Mutating a nanobody against a Hanseniaspora inhibitor I9 domain-containing protein

The target is an inhibitor I9 domain-containing protein from Hanseniaspora, possibly a single domain of it: MSFAANDFKTILLTFKDSSAAETFKKQASKLNGEIVHEYSLIKGLAVKVPKSLNLDSLKDNKDHGIVHVEEDQEVKTST

The starting nanobody, numbered sequentially along its chain, is: QVQLVESGGGLVQAGGSLRLSCAASGSISRFLLSGWYRQAPGKQRELVAAIYSGGRIDYADSVKGRFTLSRDNAKNTVYLQMNSLKPEDTAVYYCNVLSSGVYWGQGTQVTVSS

This is the structural model for those sequences.
């Protein structure tokens, strides 16, 4: 049981509709994800996910209805 | 940690305009999402407008066509231009950002008199 909280990152997922967002909320724990905030107006979820999570696989799964994934694009200031 | 400072609120007559500013301080150079929420007395806080890291912007239906959100990345500041204000826009407006966590400003009062 490793764990470090530092093995996680926050991403923002935007969905095609509210139904897709709600469905993803119910499945988030199966991806070891934690919903940090729900942005209902934008059909978005801020989710804390393992850094190891393959975001391309997440984007490519059309059953999720994800239209955008925003992730930290910080300039390297803490290498 | 991120600190957010809102400014630009005040009292204005219906039909008038105000511009809100939210300046971030701290070491964050980029946000995943930033924008404005508002809360009227006795109501739940609701999203007004949000801008994503890539520049796309979403608005609440009740403000579309009247409010414009913009962002100055060099200053870590978001602006909300509010035109054609209505008494229903009266609320405390809160800046919100998402980076490594969710951060909120202290709020700025907007009061629109009829």
């Amino acid at each position: 049981m490793s764990f470090a909280a530092n093995d996680f990152k926050t991403i923002l997922l935007t969905f095609k509709d509210s139904s897709a967002a709600e469905t993803f909320k119910k499945q988030a724990s199966k991806l070891n994800g934690e919903i940090v905030h729900e942005y209902s107006l934008i059909k978005g979820l801020a989710v804390k996910v393992p850094k190891s999570l393959n975001l391309d696989s997440l984007k490519d799964n059309k059953d999720h209805g994800i239209v955008h994934v925003e992730e930290d694009q910080e300039v390297k200031t803490s290498t | 940690q991120v600190q957010l400072v809102e400014s630009g609120g005040g009292l204005v007559q219906a039909g008038g305009s105000l511009r809100l500013s939210c300046a971030a301080s701290g070491s964050i150079s980029r946000f995943l999402l930033s924008g404005w929420y508002r809360q009227a007395p006795g109501k739940q806080r609701e999203l007004v407008a949000a801008i994503y890291s890539g520049g796309r912007i979403d608005y609440a239906d009740s403000v579309k066509g009247r409010f414009t959100l913009s962002r100055d990345n060099a200053k870590n500041t978001v602006y909300l231009q509010m035109n054609s204000l209505k008494p229903e826009d009266t609320a405390v407006y809160y800046c919100n950002v998402l980076s490594s966590g969710v951060y909120w400003g202290q709020g700025t009062q907007v009061t629109v008199s009829s």

Nothing here is measured in the laboratory; all structures and effects on binding are computed predictions.

What happens with Y52G? The binder's Tyr52, in CDR2, rests against Leu12, Ile42 and Glu70 of the target, and glycine removes that side chain entirely.

Result: Predicted affinity decreases, and the starting design remains the baseline. The variant cannot be placed on the target with confidence. Glycine probably leaves Leu12 uncovered while making the backbone more flexible.

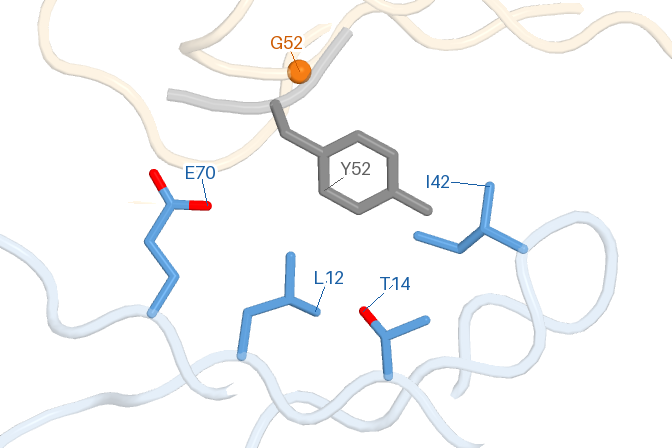
Y52G beside target Leu12, Thr14, Ile42 and Glu70, with the old side chain in gray, the new one in orange and target residues in blue. Only one of the repeated predictions is pictured each time, with dashes for its possible hydrogen bonds; some don't hold up in repeat predictions, and the text doesn't count them.

How does D58F fare? Asp58, also in CDR2, holds a negative charge against Ile42 in a helix of the target.

Result: The mutation is predicted to improve binding and joins the baseline. Phe58 covers both Leu41 and Ile42, and a nonpolar ring plausibly suits these hydrophobic residues better than a carboxylate that prefers water. Elsewhere, the binder's Arg30 gains a salt bridge to target Glu74, and its Leu32 reaches target Leu12.

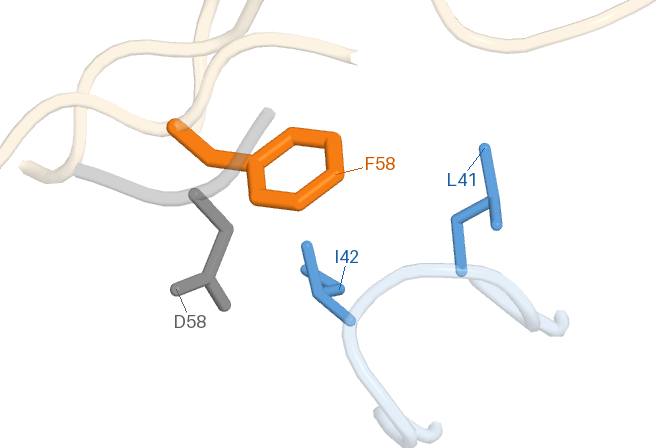
D58F with target Leu41 and Ile42.

What does L33M do? Leu33, in the binder's CDR1, lies against the target's Leu12 and Tyr39. Methionine is similarly hydrophobic, but longer and unbranched.

Result: Predicted affinity decreases sharply, so Leu33 stays. No reliable binding arrangement emerges. Hydrophobicity alone seems insufficient here, which suggests that leucine's branched shape matters.

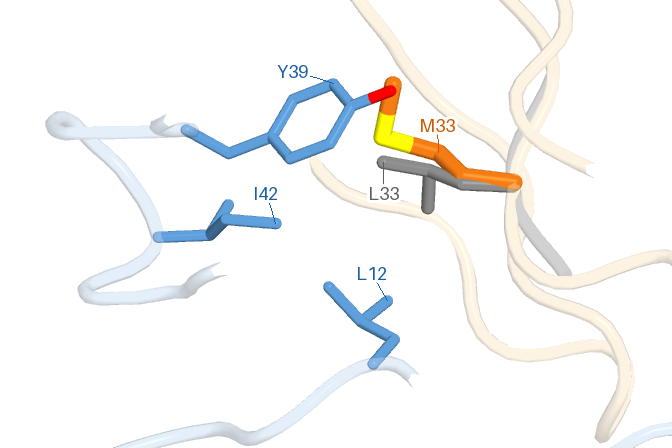
L33M, overlaid on the earlier design's pose, with target Leu12, Tyr39 and Ile42.

And L32N, next door? The binder's Leu32 touches Thr10, Ile11, Leu12, Glu70 and Glu71 on the target's strands. Asparagine is close in size but polar.

Result: This is predicted to weaken binding greatly, and the baseline is unchanged. The model finds no convincing position for the variant. Although some of these target residues are polar, leucine probably rests on their nonpolar parts, where an amide would shed water without gaining good hydrogen bonds.

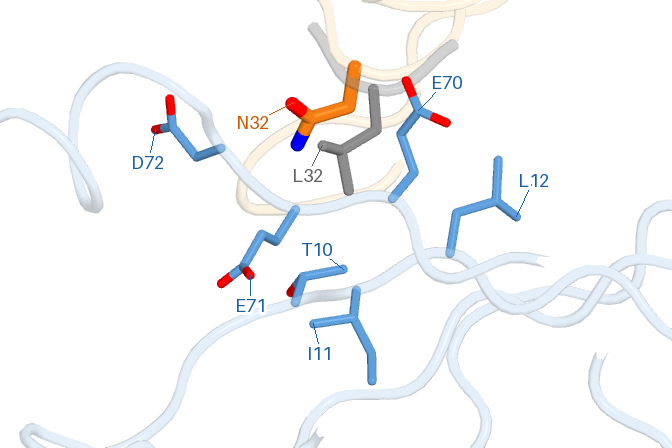
L32N, superimposed on the earlier design's pose, with target Thr10, Ile11, Leu12, Glu70, Glu71 and Asp72.

What follows from L33Q? This places a polar amide where the binder's leucine meets target Leu12 and Tyr39.

Result: Glutamine is predicted to destabilize the complex severely and is discarded. Again the docking is uncertain. Like methionine, glutamine lacks leucine's shape, and burying its polar tip would likely add a further cost.

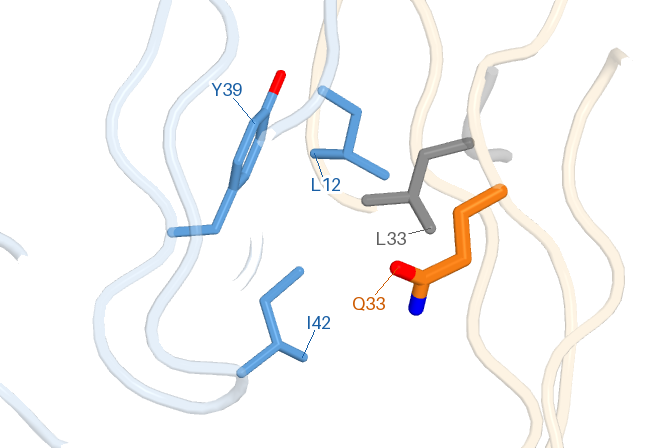
L33Q with target Leu12, Tyr39 and Ile42.

What is the effect of N96H? Asn96, in the binder's CDR3, forms a hydrogen bond with the target's Tyr39.

Result: Predicted affinity increases, and His96 is carried forward alongside Phe58. Histidine keeps the hydrogen bond and also lays its ring against Tyr39. Two binder framework residues now engage the target's His37, Tyr37 through a hydrogen bond and Trp104 through packing. The gain likely comes from adding contact surface while preserving the polar interaction.

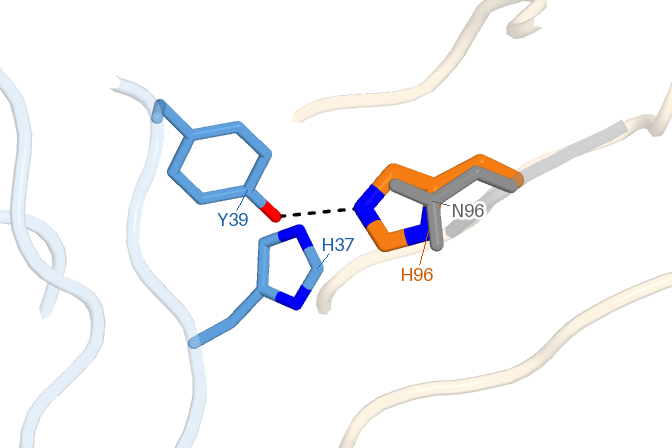
N96H with target His37 and Tyr39.

How does R30S compare with this baseline? Arg30, in CDR1, now makes its salt bridge with Asp72 in a target loop. Serine is short and uncharged.

Result: Predicted affinity is essentially unchanged, and Arg30 is retained. Ser30 only grazes target Asp72 and Gln73. The salt bridge seems to be worth little, as is common for charge pairs exposed to water.

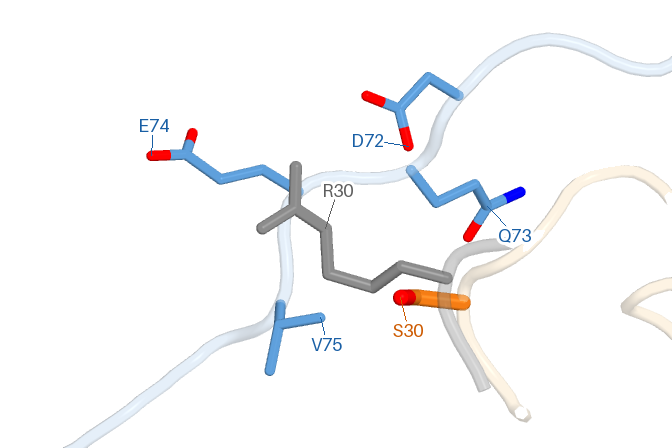
R30S with target Asp72, Gln73, Glu74 and Val75.

What about R30V? Here a small, branched hydrocarbon replaces the binder arginine that pairs with target Asp72.

Result: Binding is predicted to stay about the same, so the baseline stands. Val30 makes only glancing contact with Asp72. With charged, polar and nonpolar side chains performing alike, this position appears peripheral.

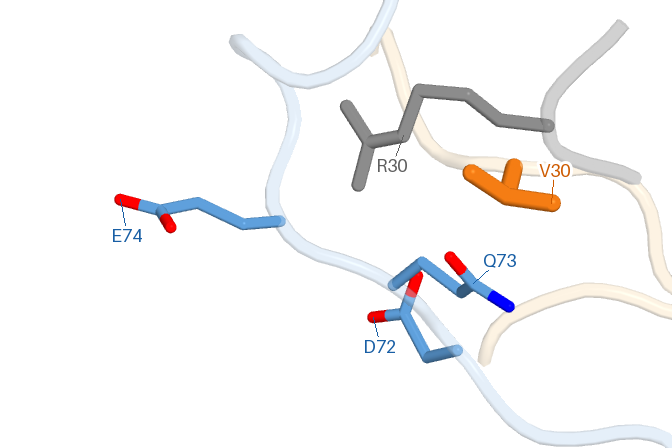
R30V with target Asp72, Gln73 and Glu74.

Where does L33Y lead? It puts an aromatic ring bearing a hydroxyl in place of the binder leucine that touches target Leu12 and Tyr39.

Result: The mutation is predicted to impair binding and is not kept. Tyr33 retains those contacts and reaches target Ile42, while the binder's Leu47 picks up target Leu41. However, the binder's Tyr37 loses its hydrogen bond to target His37 and its packing against target Tyr39. The bulkier residue may shift the nanobody enough to spoil neighboring contacts.

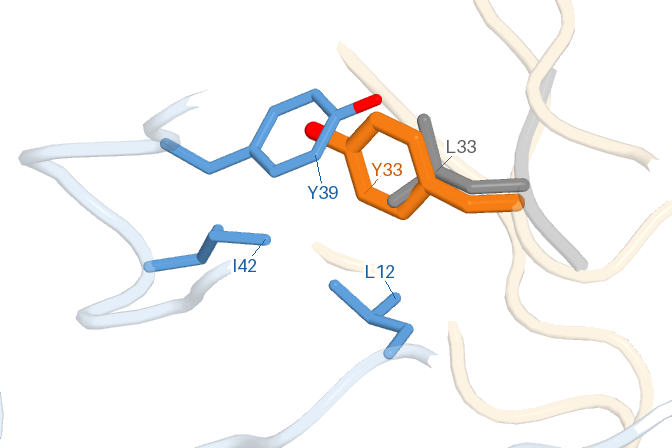
L33Y with target Leu12, Tyr39 and Ile42.

What happens with F58L? The binder's Phe58 sits on target Leu41 and Ile42, and leucine offers a smaller, nonaromatic surface.

Result: A large decrease in affinity is predicted, so phenylalanine stays. Leu58 still touches both residues, and the binder's Leu47 gains contact with Leu41, so the pattern of contacts does not explain the loss. Perhaps the broad ring covers this patch more completely.

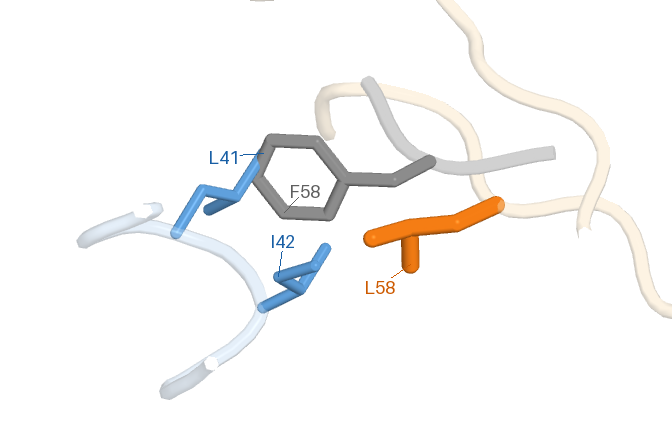
F58L with target Leu41 and Ile42.

How does F58N fare? The same binder ring on target Leu41 and Ile42 becomes a short, neutral amide.

Result: This is predicted to destabilize the complex strongly, and Phe58 again remains. Asn58 scarcely reaches Ile42. The binder's Leu47 meets Leu41, but its Tyr37 and Trp104 lose their respective hydrogen bond and packing with target His37. Taken with aspartate and leucine, this suggests the position needs both size and nonpolar character.

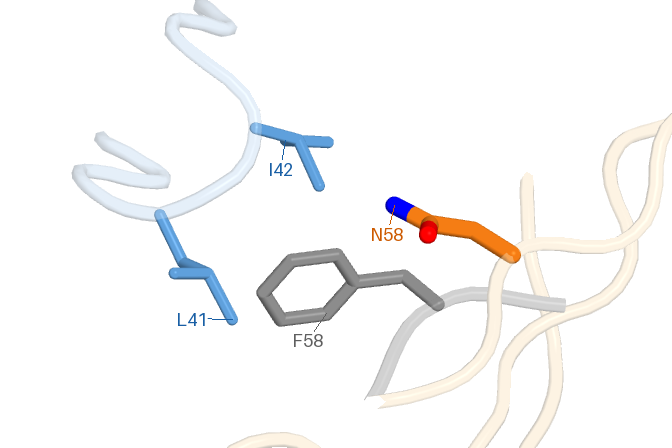
F58N with target Leu41 and Ile42.

What does L98P do? Leu98, in the binder's CDR3, nestles among Thr10, Leu12, Tyr39 and Ala46 on the target's strands.

Result: Proline is predicted to impair binding severely and is dropped. The variant has no dependable placement on the target. Proline probably cannot fill the space that leucine occupies, and its ring, which restricts the backbone, may also distort CDR3.

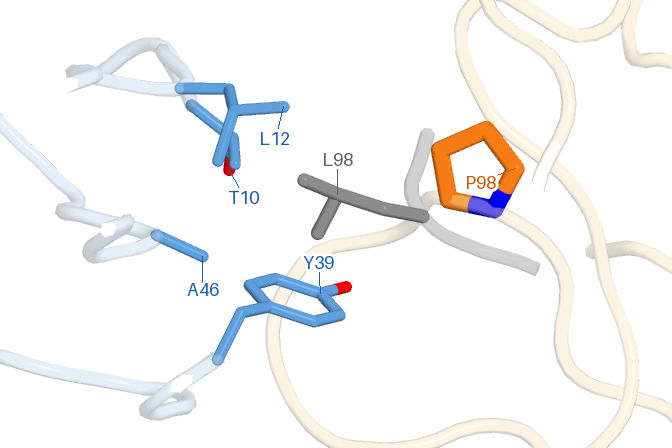
L98P, laid onto the earlier design's pose, with target Thr10, Leu12, Tyr39 and Ala46.

What follows from V102Y? The binder's Val102, farther along CDR3, contacts target Val36 and His37.

Result: Predicted affinity decreases, and valine is kept. Tyr102 touches His37 but no longer Val36, and the binder's Trp104 loses its contact with His37. The binder's Arg30 comes to rest against target Asp72, evidently without compensating. The larger ring may crowd a spot that valine and tryptophan otherwise share.

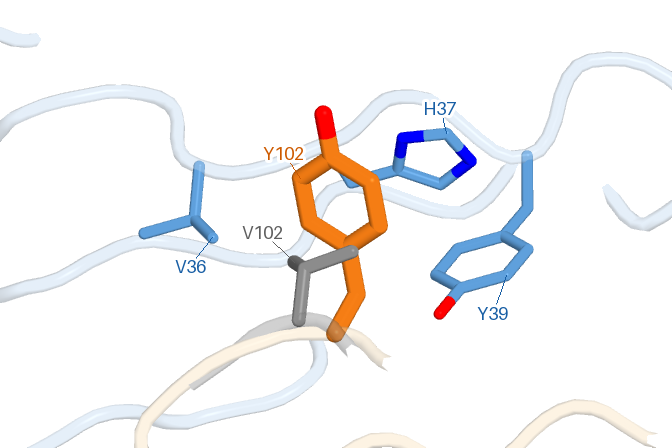
V102Y with target Val36, His37 and Tyr39.

What is the effect of Y52T? The binder's tyrosine against target Leu12, Ile42 and Glu70 becomes a short, branched residue with a methyl and a hydroxyl.

Result: The mutation is predicted to strengthen binding, and Thr52 joins Phe58 and His96 in the baseline. Threonine gives up Ile42 but still packs against Leu12, and it forms a hydrogen bond with Glu70. The binder's Gly54 backbone now also bonds to Glu70, its Arg56 bonds to target Thr14, and its Leu47 touches target Leu41, although binder Tyr37 loses its packing against target Tyr39. A smaller side chain probably lets CDR2 settle closer, provided that it still has something to offer Leu12 and Glu70, which glycine does not.

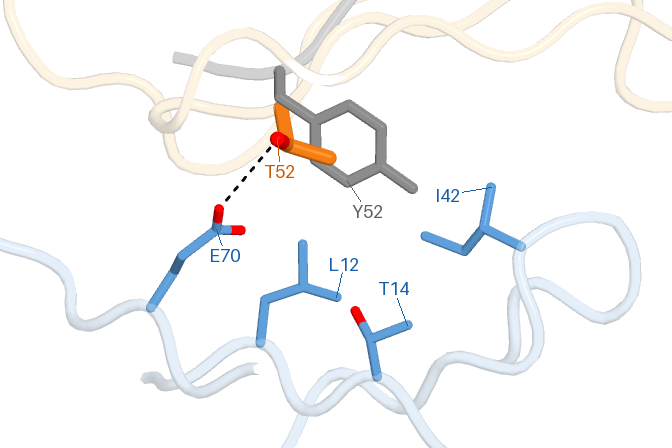
Y52T with target Leu12, Thr14, Ile42 and Glu70.

How does S100N compare? Ser100, in the binder's CDR3, forms a hydrogen bond to target Thr10 through the backbone.

Result: No real change in affinity is predicted, and serine stays. Asn100 makes the same bond. A backbone interaction can survive a side-chain swap, which likely explains the indifference.

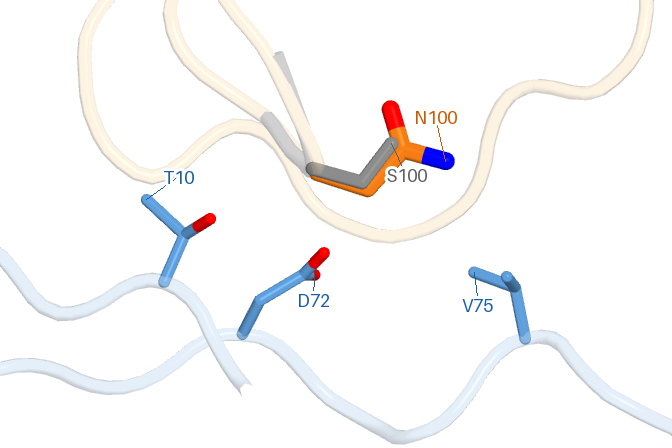
S100N with target Thr10, Asp72 and Val75.

What does R30S do in the present baseline? The binder's Arg30 now only brushes target Glu71 and Gln73.

Result: Predicted binding holds roughly level, and the mutation is not adopted. Ser30 has no lasting contact with the target. The binder's Phe58 also slips off target Leu41, with no evident penalty. Position 30 again appears to contribute little.

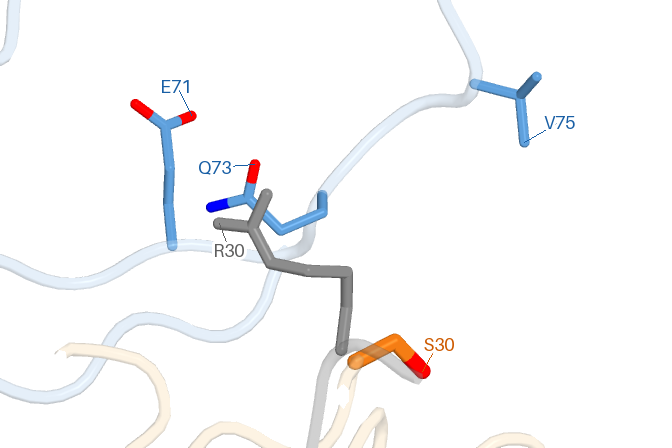
R30S with target Glu71, Gln73 and Val75.

And L98D? This introduces a negative charge where the binder's leucine sits among target Thr10, Leu12, Tyr39 and Ala46.

Result: Predicted affinity decreases steeply, leaving Leu98 in place. The model cannot settle on how this variant would bind. Aspartate would probably be buried with no opposite charge beside it, and, like proline, it removes leucine's hydrophobic reach.

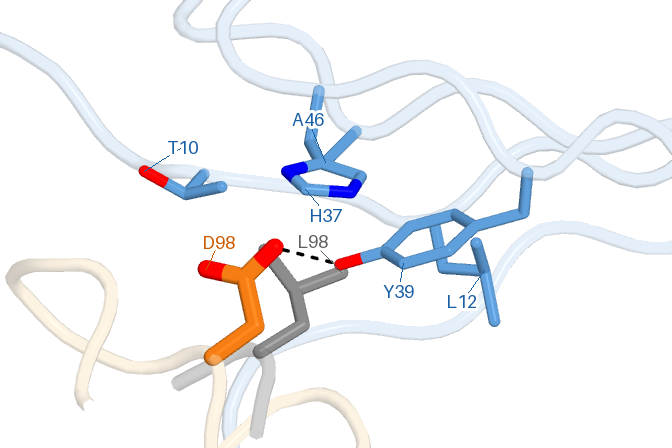
L98D with target Thr10, Leu12, His37, Tyr39 and Ala46.

What happens with G54S? Gly54, in the binder's CDR2, makes a backbone hydrogen bond to target Glu70, and serine adds a small hydroxyl-bearing side chain.

Result: The predicted stability of the complex is about the same, so glycine remains. Ser54 keeps the backbone bond and adds a side-chain bond to Glu70. That glutamate already has binder partners, and another hydrogen bond may merely replace one to water.

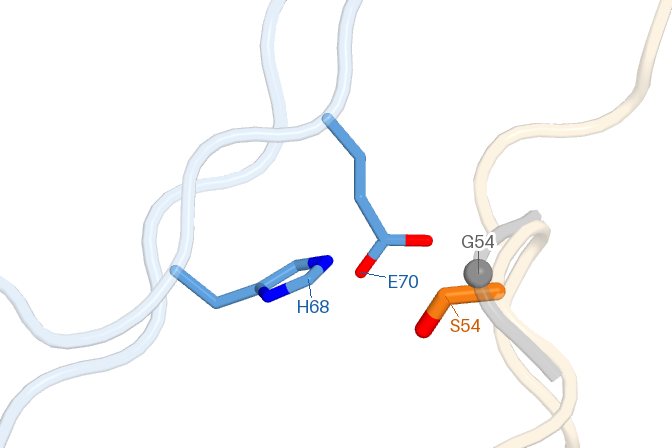
G54S with target His68 and Glu70.

How does L33F fare? An aromatic ring with no hydroxyl replaces the binder leucine lying against target Leu12 and Tyr39.

Result: It is predicted to weaken binding substantially, and the baseline is unchanged. Phe33 keeps both contacts and adds target Ile42, but the binder's Phe58 loses target Leu41 and its His96 loses target His37. As with tyrosine, extra bulk may disturb the surrounding fit. None of the replacements tried here matches leucine.

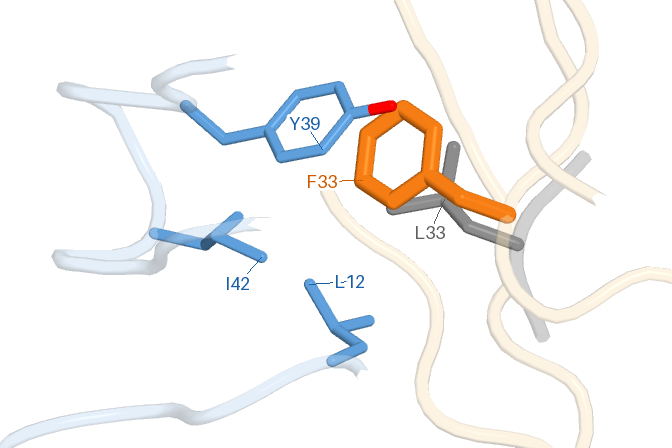
L33F with target Leu12, Tyr39 and Ile42.

The best design overall combines D58F, N96H and Y52T. Its interface is modelled with confidence, and its predicted affinity is far higher than that of the starting nanobody. Its sequence is: QVQLVESGGGLVQAGGSLRLSCAASGSISRFLLSGWYRQAPGKQRELVAAITSGGRIFYADSVKGRFTLSRDNAKNTVYLQMNSLKPEDTAVYYCHVLSSGVYWGQGTQVTVSS

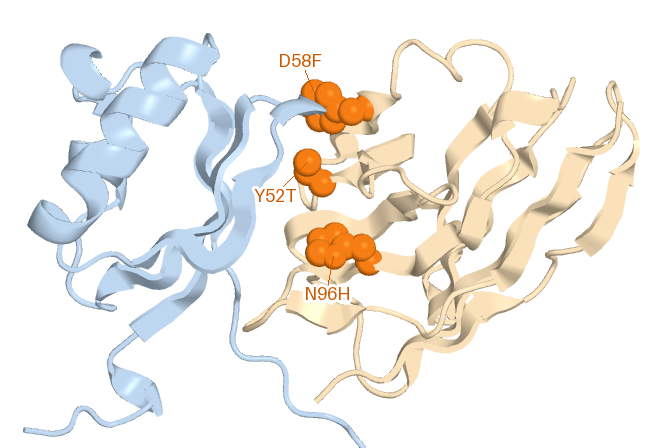
The whole final complex, with the target in pale blue, the binder in pale orange and the side chains that differ from the start as orange spheres.

What, then, does this target want from a binder? The predictions favor closely fitted hydrophobic side chains over its strands, around Thr10, Leu12 and Tyr39, supplied by leucines at binder positions 32, 33 and 98. They favor a broad nonpolar ring at binder position 58 over the helical Leu41 and Ile42, and a histidine at 96 that both packs against and hydrogen-bonds to target Tyr39. At 52, the preference is for a small residue that can touch target Leu12 and bond to Glu70, leaving the binder's Gly54 and Arg56 to engage that glutamate too. A compact valine at 102 fits beside target Val36, while the binder's Tyr37 and Trp104 engage target His37.

The predictions argue against polar or charged replacements for the central leucines, proline at 98, methionine or aromatic rings at 33, tyrosine at 102, smaller residues at 58 and glycine at 52. Binder positions 30, 54 and 100 tolerate the substitutions tried but gain nothing from them. An added contact is not enough in itself: what the predictions reward is a side chain that fits its own patch and lets its neighbors fit theirs.